The surface this binder covers is one face of two helical stretches on the target, a bacterial DUF4911 domain-containing protein; DUF marks a domain of unknown function. F21, A24, I25, S28 and Y29 lie along the first stretch, and R59, V60, D63, L64 and Q67 along the second. The spacing of three or four residues is what puts side chains on the same side of a helix. The face is mostly greasy, with Y29 offering an aromatic ring, S28 and Q67 adding polarity, and D63 carrying a negative charge.

The structures and the outcomes here are all computed, and none of them is measured.

Target sequence: MNPPTEIVLRTFKIEPKEIVFIKAILESYEGMVVMRTLEVGQPIIELLIAHDFSETIARVLEDLKKQVVLEEVPRPENAPSWP

The binder is a nanobody, numbered sequentially along the chain shown. In the starting model its CDR2 does most of the work. I54 sits among the target's F21, I25, V60, D63, L64 and Q67, L52 and L57 lean on Y29, and the backbones of I54, G55 and G56 hydrogen-bond to the target. From CDR3, P102 rests on A24 and its backbone bonds to S28.

Starting binder sequence: QVQLQQSGGGLVQAGGSLRLSCAASGRTSSIFAVGWFRQAPGKEREFVGGILWIGGLTTYADSVRGRFTISRDDAKATVYLQMNSLKPEDTAVYYCATARVPSARFTAEEADIWGQGTQVTVSS

Backbone model:
Amino acid sequence: MNPPTEIVLRTFKIEPKEIVFIKAILESYEGMVVMRTLEVGQPIIELLIAHDFSETIARVLEDLKKQVVLEEVPRPENAPSWP
Amino acid sequence: QVQLQQSGGGLVQAGGSLRLSCAASGRTSSIFAVGWFRQAPGKEREFVGGILWIGGLTTYADSVRGRFTISRDDAKATVYLQMNSLKPEDTAVYYCATARVPSARFTAEEADIWGQGTQVTVSS
Repeated sequence: MNPPTEIVLRTFKIEPKEIVFIKAILESYEGMVVMRTLEVGQPIIELLIAHDFSETIARVLEDLKKQVVLEEVPRPENAPSWP
Repeated sequence: QVQLQQSGGGLVQAGGSLRLSCAASGRTSSIFAVGWFRQAPGKEREFVGGILWIGGLTTYADSVRGRFTISRDDAKATVYLQMNSLKPEDTAVYYCATARVPSARFTAEEADIWGQGTQVTVSS
């Protein structure tokens, strides 16, 4: 029986044109982070990050910020639960 | 577009080390990953290892894990393959390639742009 996995939630505002690129990059880190889109018009994305990979994903986000706008924002109050 | 220029091959005795370089130029911001492949005489081209451009995640073929290390210098847009504890069976032409897929591990068919190749020869 494995211990429960702790998670960290982070929310970002991005440029619409970068959604596909950012998703493709984050899919390479499957098992460490999952992305979903919360608001299409702005868009706002939310990352579910496994706690044990927090430093790895922080490096990914740092590298991403060198190429795209990635502005961390507060989690919307009405954000849906993760499944 | 992206071009890949390789350097660093040569002849080395078993147990020795070599470092290969793969310098990217052009639209390097569009690179998902760079992989290393090798082809020994009479054999198919095989994956050696790869690195994601963003985040730097690496993966390796089992035959080289623990002996080879992939790194990158983002400022120079260059990927390195450090090969330690070399064996005669590592003798091959080594190629770097960009990936068409967002994965550090990819097949030769999933490669987009290839470097020109460099010979590595390991004598016993």

Each variant below is built on the parent sequence, meaning the best predicted design so far, and is compared with it.

Variant 1: G55->S

Assuming the binder acquires G55->S, the complex with the target is predicted to be much less stable. The parent sequence stays as it was. G55 is in CDR2, where its backbone hydrogen-bonds to the target's D63. With serine, the model no longer settles on a trustworthy placement, so no new contacts can be read. Glycine has no side chain, and a likely reason is that even serine's small one is too much here.

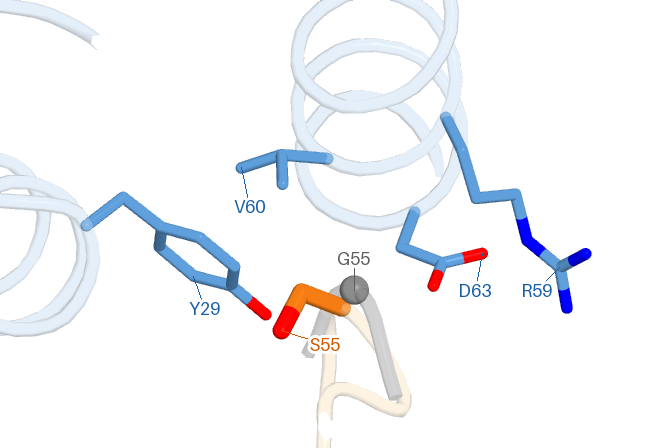
Close-up of G55->S laid onto the earlier design's pose, with the old side chain gray, the new one orange, and the target's Y29, R59, V60 and D63 blue. Throughout, dashed lines are the polar contacts of just the one model drawn; only those that persist from model to model count as bonds in the text.

Variant 2: L52->A

Consequence of L52->A: weakened binding, according to the prediction. The mutation is not kept. L52, also in CDR2, packs against the ring of the target's Y29 in the parent sequence. Alanine leaves the model without a dependable pose. Its side chain is much smaller than leucine's, so it probably offers Y29 too little greasy surface.

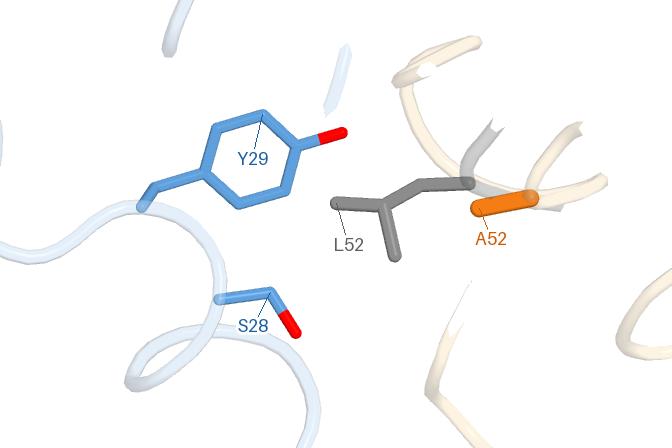
Close-up of L52->A beside the target's S28 and Y29.

Variant 3: S29->V, G55->A, L57->T

What happens to binding with S29->V, G55->A and L57->T together is that it goes down sharply, as predicted. None of the three is carried forward. In the parent sequence, S29 of CDR1 grazes the target's F21 and Q67, the backbone of G55 bonds to D63, and L57 packs on Y29. The variant has no reliable pose to compare. Threonine is smaller and more polar than leucine, which may suit Y29 less well, but the three changes arrive together and the blame can't be divided.

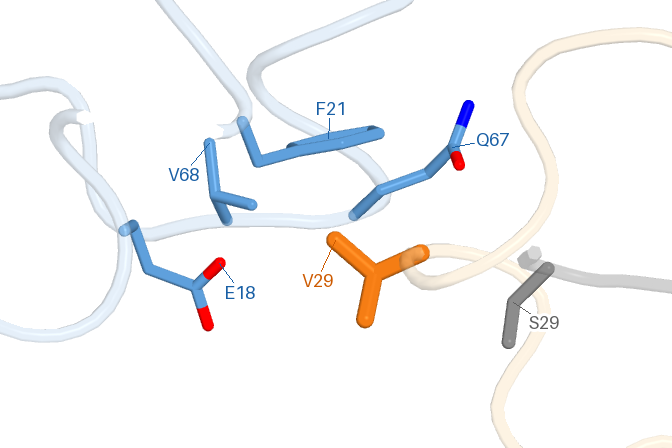
Close-up of S29->V, with the target's E18, F21, Q67 and V68 drawn.

Variant 4: S29->L, G55->Q, P102->T

Introduced into this binder, S29->L, G55->Q and P102->T are, as a set, a large predicted setback for binding. The parent sequence is unchanged. The set touches three loops: S29 in CDR1 with its faint contact to F21 and Q67, G55 in CDR2 with its backbone bond to D63, and P102 in CDR3, which packs on the target's A24 while its backbone bonds to S28. Once again the model gives no clear placement. Glutamine puts a long side chain where there was none, a plausible source of trouble, though this variant can't single it out.

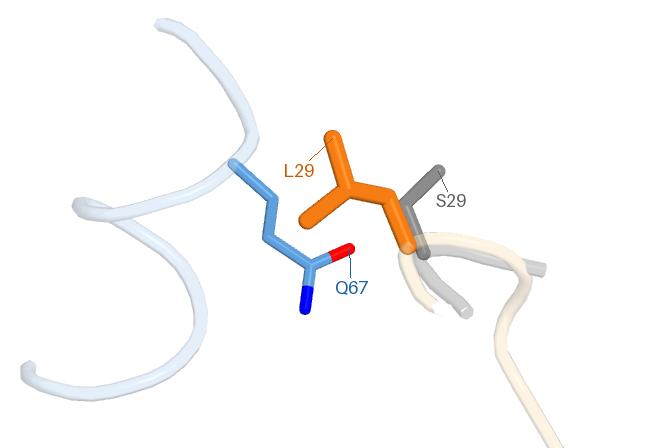
Close-up of S29->L laid onto the earlier design's pose, with the target's Q67 drawn.

Variant 5: W53->I

Assuming the binder acquires W53->I, the complex with the target is predicted to be more stable. The mutation is kept and joins the parent sequence. W53 is in CDR2 and only brushes the target's D63 and Q67. Isoleucine keeps the light touch on D63 and gives up the one on Q67, while P102, over in CDR3, now also packs on I25. Perhaps the smaller side chain lets the neighboring loops sit closer.

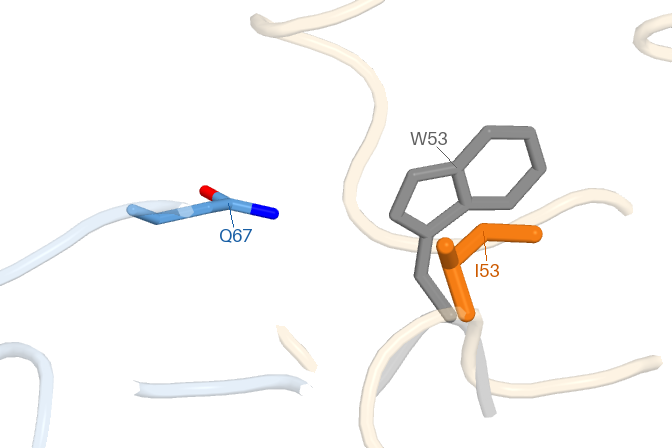
Close-up of W53->I near the target's Q67.

Variant 6: F106->Y

Consequence of F106->Y: preserved binding, by the model's estimate. With no predicted gain, the mutation is not carried forward. F106 is in CDR3 and has no steady contact with the target, and neither does the tyrosine. The two side chains differ by a single hydroxyl group, so a small effect away from the interface is unsurprising.

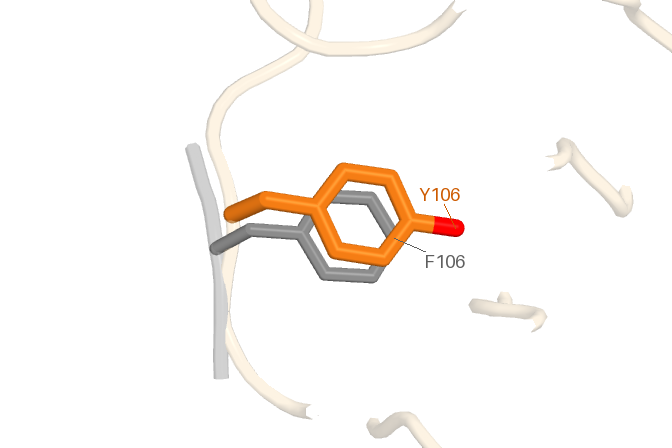
Close-up of F106->Y, with no target residue near enough to be drawn.

Variant 7: I53->D

What happens to binding with I53->D is that it is predicted to go down by a large margin. The parent sequence keeps I53. Aspartate lightly touches the target's D63 and Q67, so the position itself loses no contact. The losses are elsewhere: the salt bridge between the binder's framework residue R72 and D63 disappears, and so does the packing of P102 on I25. The likely reason is charge, since a second acid beside D63 repels it and may compete for R72.

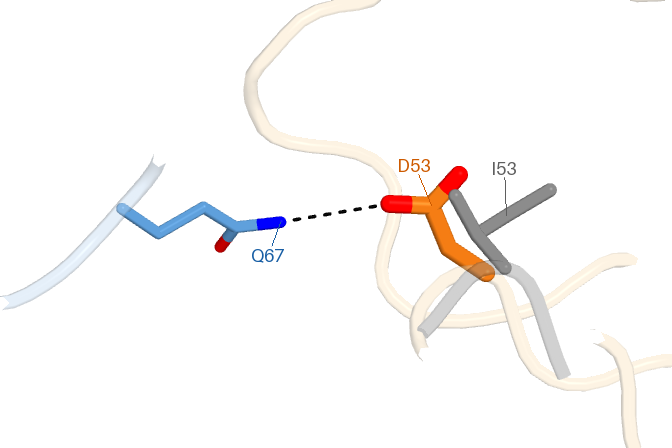
Close-up of I53->D near the target's Q67.

Variant 8: G55->A

Introduced into this binder, G55->A is a severe setback for binding, as predicted. The mutation is dropped. Here alanine stands alone at position 55, where the parent sequence has glycine's backbone bond to the target's D63, and the model again finds no dependable pose. Alanine adds just one methyl group, so the inference from serine holds: there seems to be no room for a side chain. It also means that G55->A could by itself account for much of the loss in variant 3.

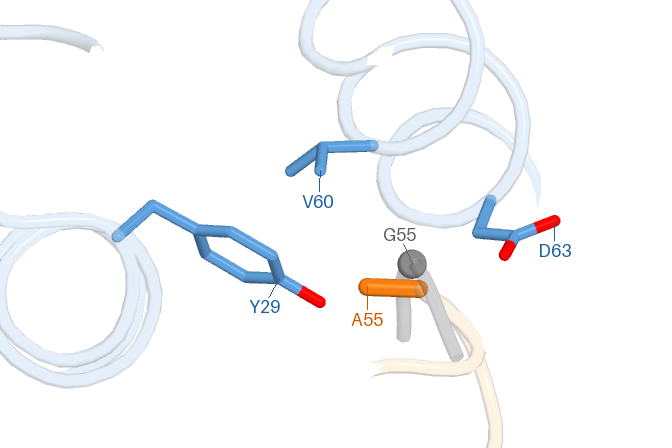
Close-up of G55->A laid onto the earlier design's pose, with the target's Y29, V60 and D63 drawn.

Variant 9: R100->G, S103->K, E109->D

Assuming the binder acquires R100->G, S103->K and E109->D, the complex with the target is predicted to be more stable. All three enter the parent sequence. They lie in CDR3, and none of the original residues steadily contacts the target. Afterward, only K103 comes near, grazing the target's S28. That faint contact hardly explains the gain, and the three mutations can't be credited separately.

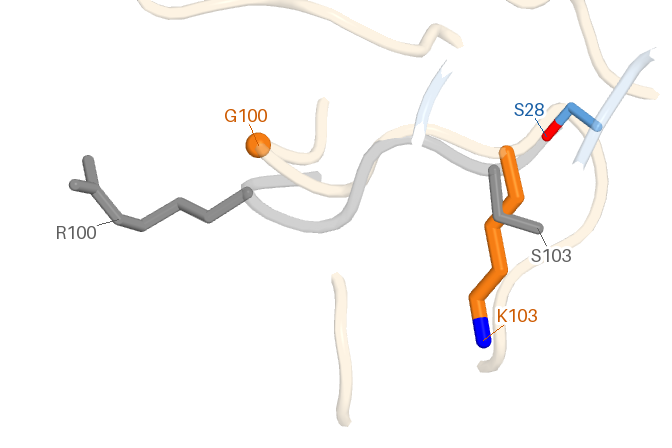
Close-up of S103->K and R100->G, with the target's S28 drawn.

Variant 10: L57->V

Consequence of L57->V: weakened binding, in the model's view. The parent sequence keeps L57. By now this CDR2 leucine packs on both S28 and Y29 of the target, and its backbone bonds to Y29. Valine keeps the bond and the packing on Y29 but loses S28, and the backbone bond from P102 to S28 vanishes too. Valine is one carbon shorter, which probably explains why it covers less of the helix.

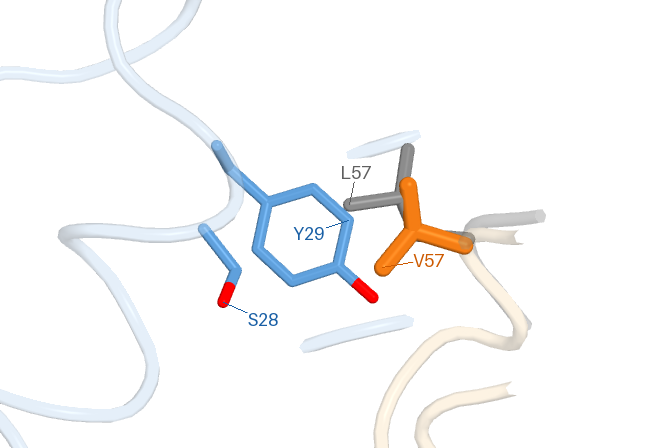
Close-up of L57->V beside the target's S28 and Y29.

Variant 11: A108->E

What happens to binding with A108->E is that it stays put, as far as the prediction can tell. The mutation is not carried forward. A108 is in CDR3 and makes no steady contact with the target, and the glutamate makes none either. A new negative charge matters little, it seems, when it lies away from the interface.

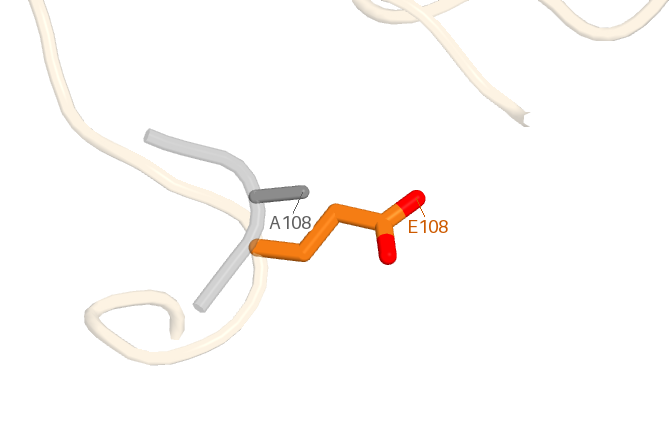
Close-up of A108->E, with no target residue near enough to be drawn.

Variant 12: S29->T, F32->W, G55->H

Introduced into this binder, S29->T, F32->W and G55->H are together a large setback for binding, by prediction. None is kept. Two of the residues are in CDR1: S29, which grazes the target's Q67, and F32, which packs on F21 and Q67. The third is G55, with its backbone bond to D63. The variant yields no trustworthy pose. Histidine brings a bulky ring to a position that does poorly with serine or alanine alone, so it is a reasonable suspect, but the effects of T29 and W32 stay hidden.

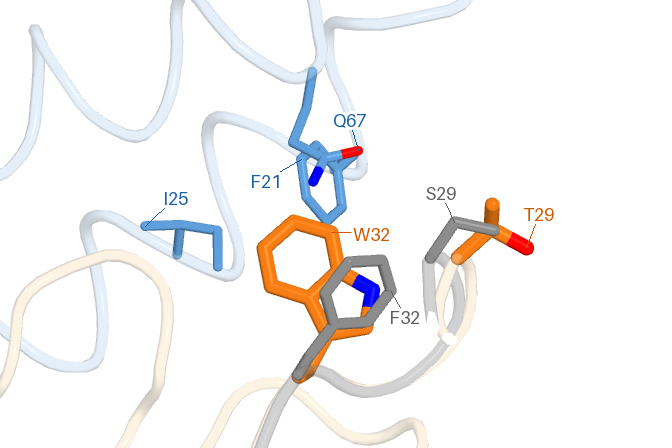
Close-up of F32->W and S29->T laid onto the earlier design's pose, with the target's F21, I25 and Q67 drawn.

Variant 13: L57->I

Assuming the binder acquires L57->I, the complex with the target is predicted to be less stable. L57 stays in the parent sequence. Isoleucine repeats every contact leucine makes, packing on the target's S28 and Y29 with the backbone bond to Y29 intact. What goes missing is the bond from P102's backbone to S28, just as with valine. Isoleucine is as large and as greasy as leucine, so the difference probably lies in its shape, which branches closer to the backbone.

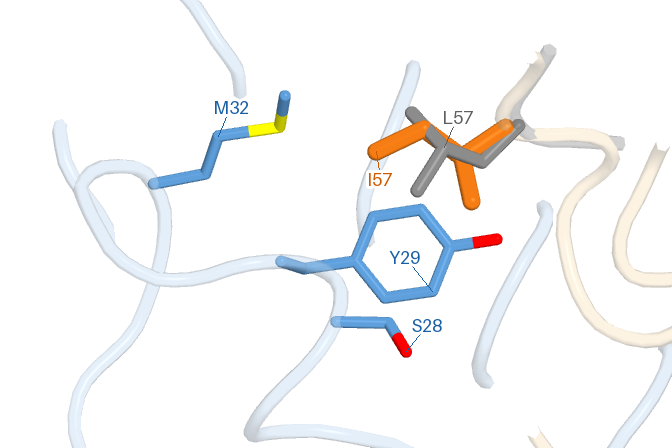
Close-up of L57->I, with the target's S28, Y29 and M32 drawn.

Variant 14: F32->L

Consequence of F32->L: strengthened binding, again as a prediction. The mutation is kept, and L32 joins the parent sequence. The CDR1 phenylalanine packs on the target's F21 and Q67, while leucine packs on F21 alone. The contact list shortens, so it does not explain the gain. One possibility is that a smaller greasy side chain satisfies F21 without pressing on polar Q67.

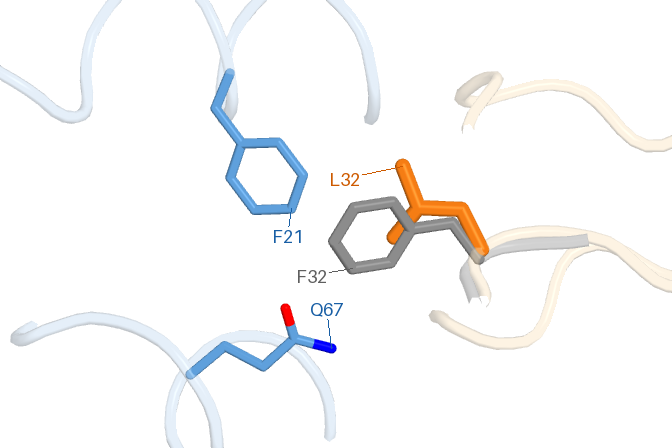
Close-up of F32->L beside the target's F21 and Q67.

Variant 15: L52->I

What happens to binding with L52->I is that it goes down a long way in the prediction. The parent sequence keeps L52. Leucine packs firmly on the target's Y29; isoleucine only skims Y29 and S28, and nearby L57 loses its packing on S28. The two side chains are equal in size and greasiness, so shape is the likely culprit.

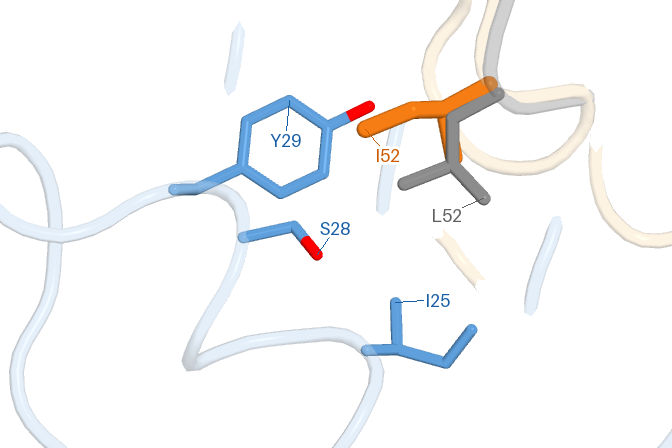
Close-up of L52->I, with the target's I25, S28 and Y29 drawn.

Variant 16: I54->M

Introduced into this binder, I54->M is a large setback for binding, according to the model. The mutation is not kept. I54 is at the center of CDR2's contact, packing on the target's F21, I25, D63 and L64, with a backbone bond to Y29. Methionine keeps all of this and adds Q67, so the contacts don't explain the loss. Its longer, more flexible chain may simply fit less neatly.

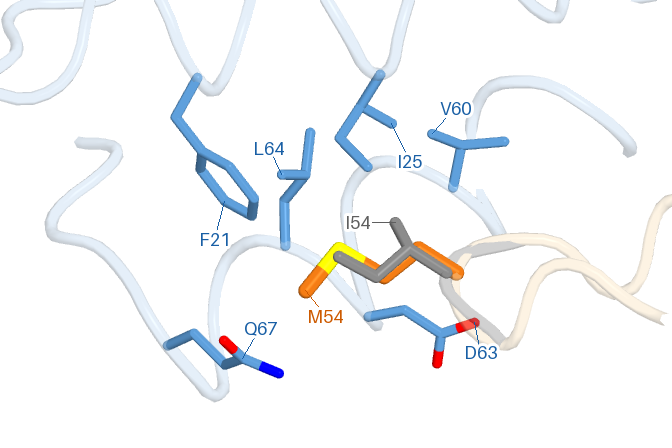
Close-up of I54->M, with the target's F21, I25, V60, D63, L64 and Q67 drawn.

Variant 17: L32->F, I54->L, G55->D

Assuming the binder acquires L32->F, I54->L and G55->D, the complex with the target is predicted to be far less stable. The parent sequence remains. The set undoes F32->L, replaces the central isoleucine, and puts an acid where the glycine's backbone bonds to the target's D63. No clear pose results. Like charges repel, so D55 facing D63 is a likely contributor, but the set does not isolate it.

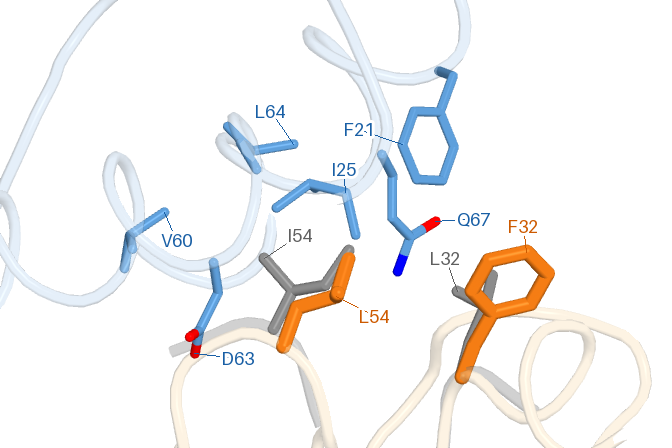
Close-up of I54->L and L32->F laid onto the earlier design's pose, with the target's F21, I25, V60, D63, L64 and Q67 drawn.

Variant 18: K103->R

Consequence of K103->R: preserved binding, as predicted. K103 stays in the parent sequence. Both side chains are long and positively charged, and both merely graze the target's S28 from CDR3, which fits the lack of change.

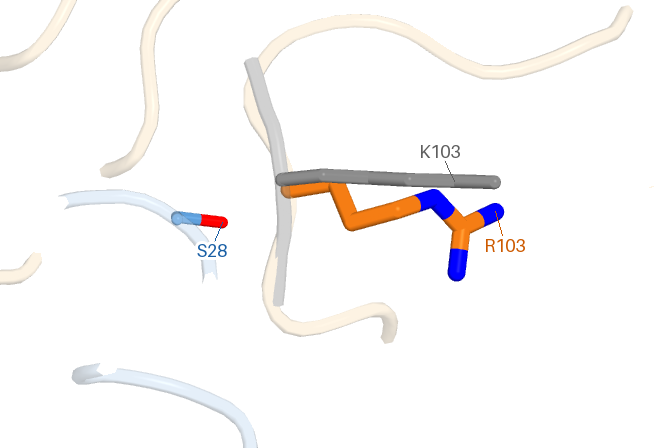
Close-up of K103->R near the target's S28.

The final design

The best predicted design therefore carries W53->I, R100->G, S103->K, E109->D and F32->L, and its computed binding is far better than the starting binder's.

Final binder sequence: QVQLQQSGGGLVQAGGSLRLSCAASGRTSSILAVGWFRQAPGKEREFVGGILIIGGLTTYADSVRGRFTISRDDAKATVYLQMNSLKPEDTAVYYCATAGVPKARFTADEADIWGQGTQVTVSS

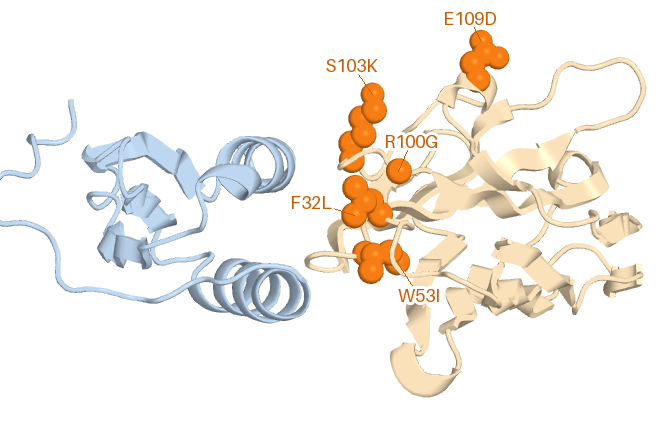
The whole final complex, with the target pale blue, the binder pale orange, and the side chains that differ from the start shown as orange spheres.

What this target wants from a binder

The predictions favor a compact, greasy CDR2 laid across the two helical stretches. Position 54 wants isoleucine among the target's F21, I25, D63 and L64; methionine alone does much worse, and leucine has been seen only in a failing set. Positions 52 and 57 want leucine against Y29, and isoleucine, though equally greasy, does not replace it at either one. Position 55 wants glycine: serine and alanine each fail alone, and every set that changes it fails too.

Around this core, position 53 favors isoleucine over tryptophan and should not carry an acid, because D63 is better left to its salt bridge with R72. Position 32 favors leucine against F21. P102 is worth keeping for its contacts with A24, I25 and S28, though its replacement has never been tested alone, and the same doubt covers S29. In CDR3, positions 106 and 108 tolerate the changes tried, and position 103 accepts lysine or arginine equally well. The gain from G100, K103 and D109 belongs to the trio. Above all, the predictions advise against adding bulk at position 55, negative charge near D63, or a differently shaped side chain against Y29, even when the contacts look much the same.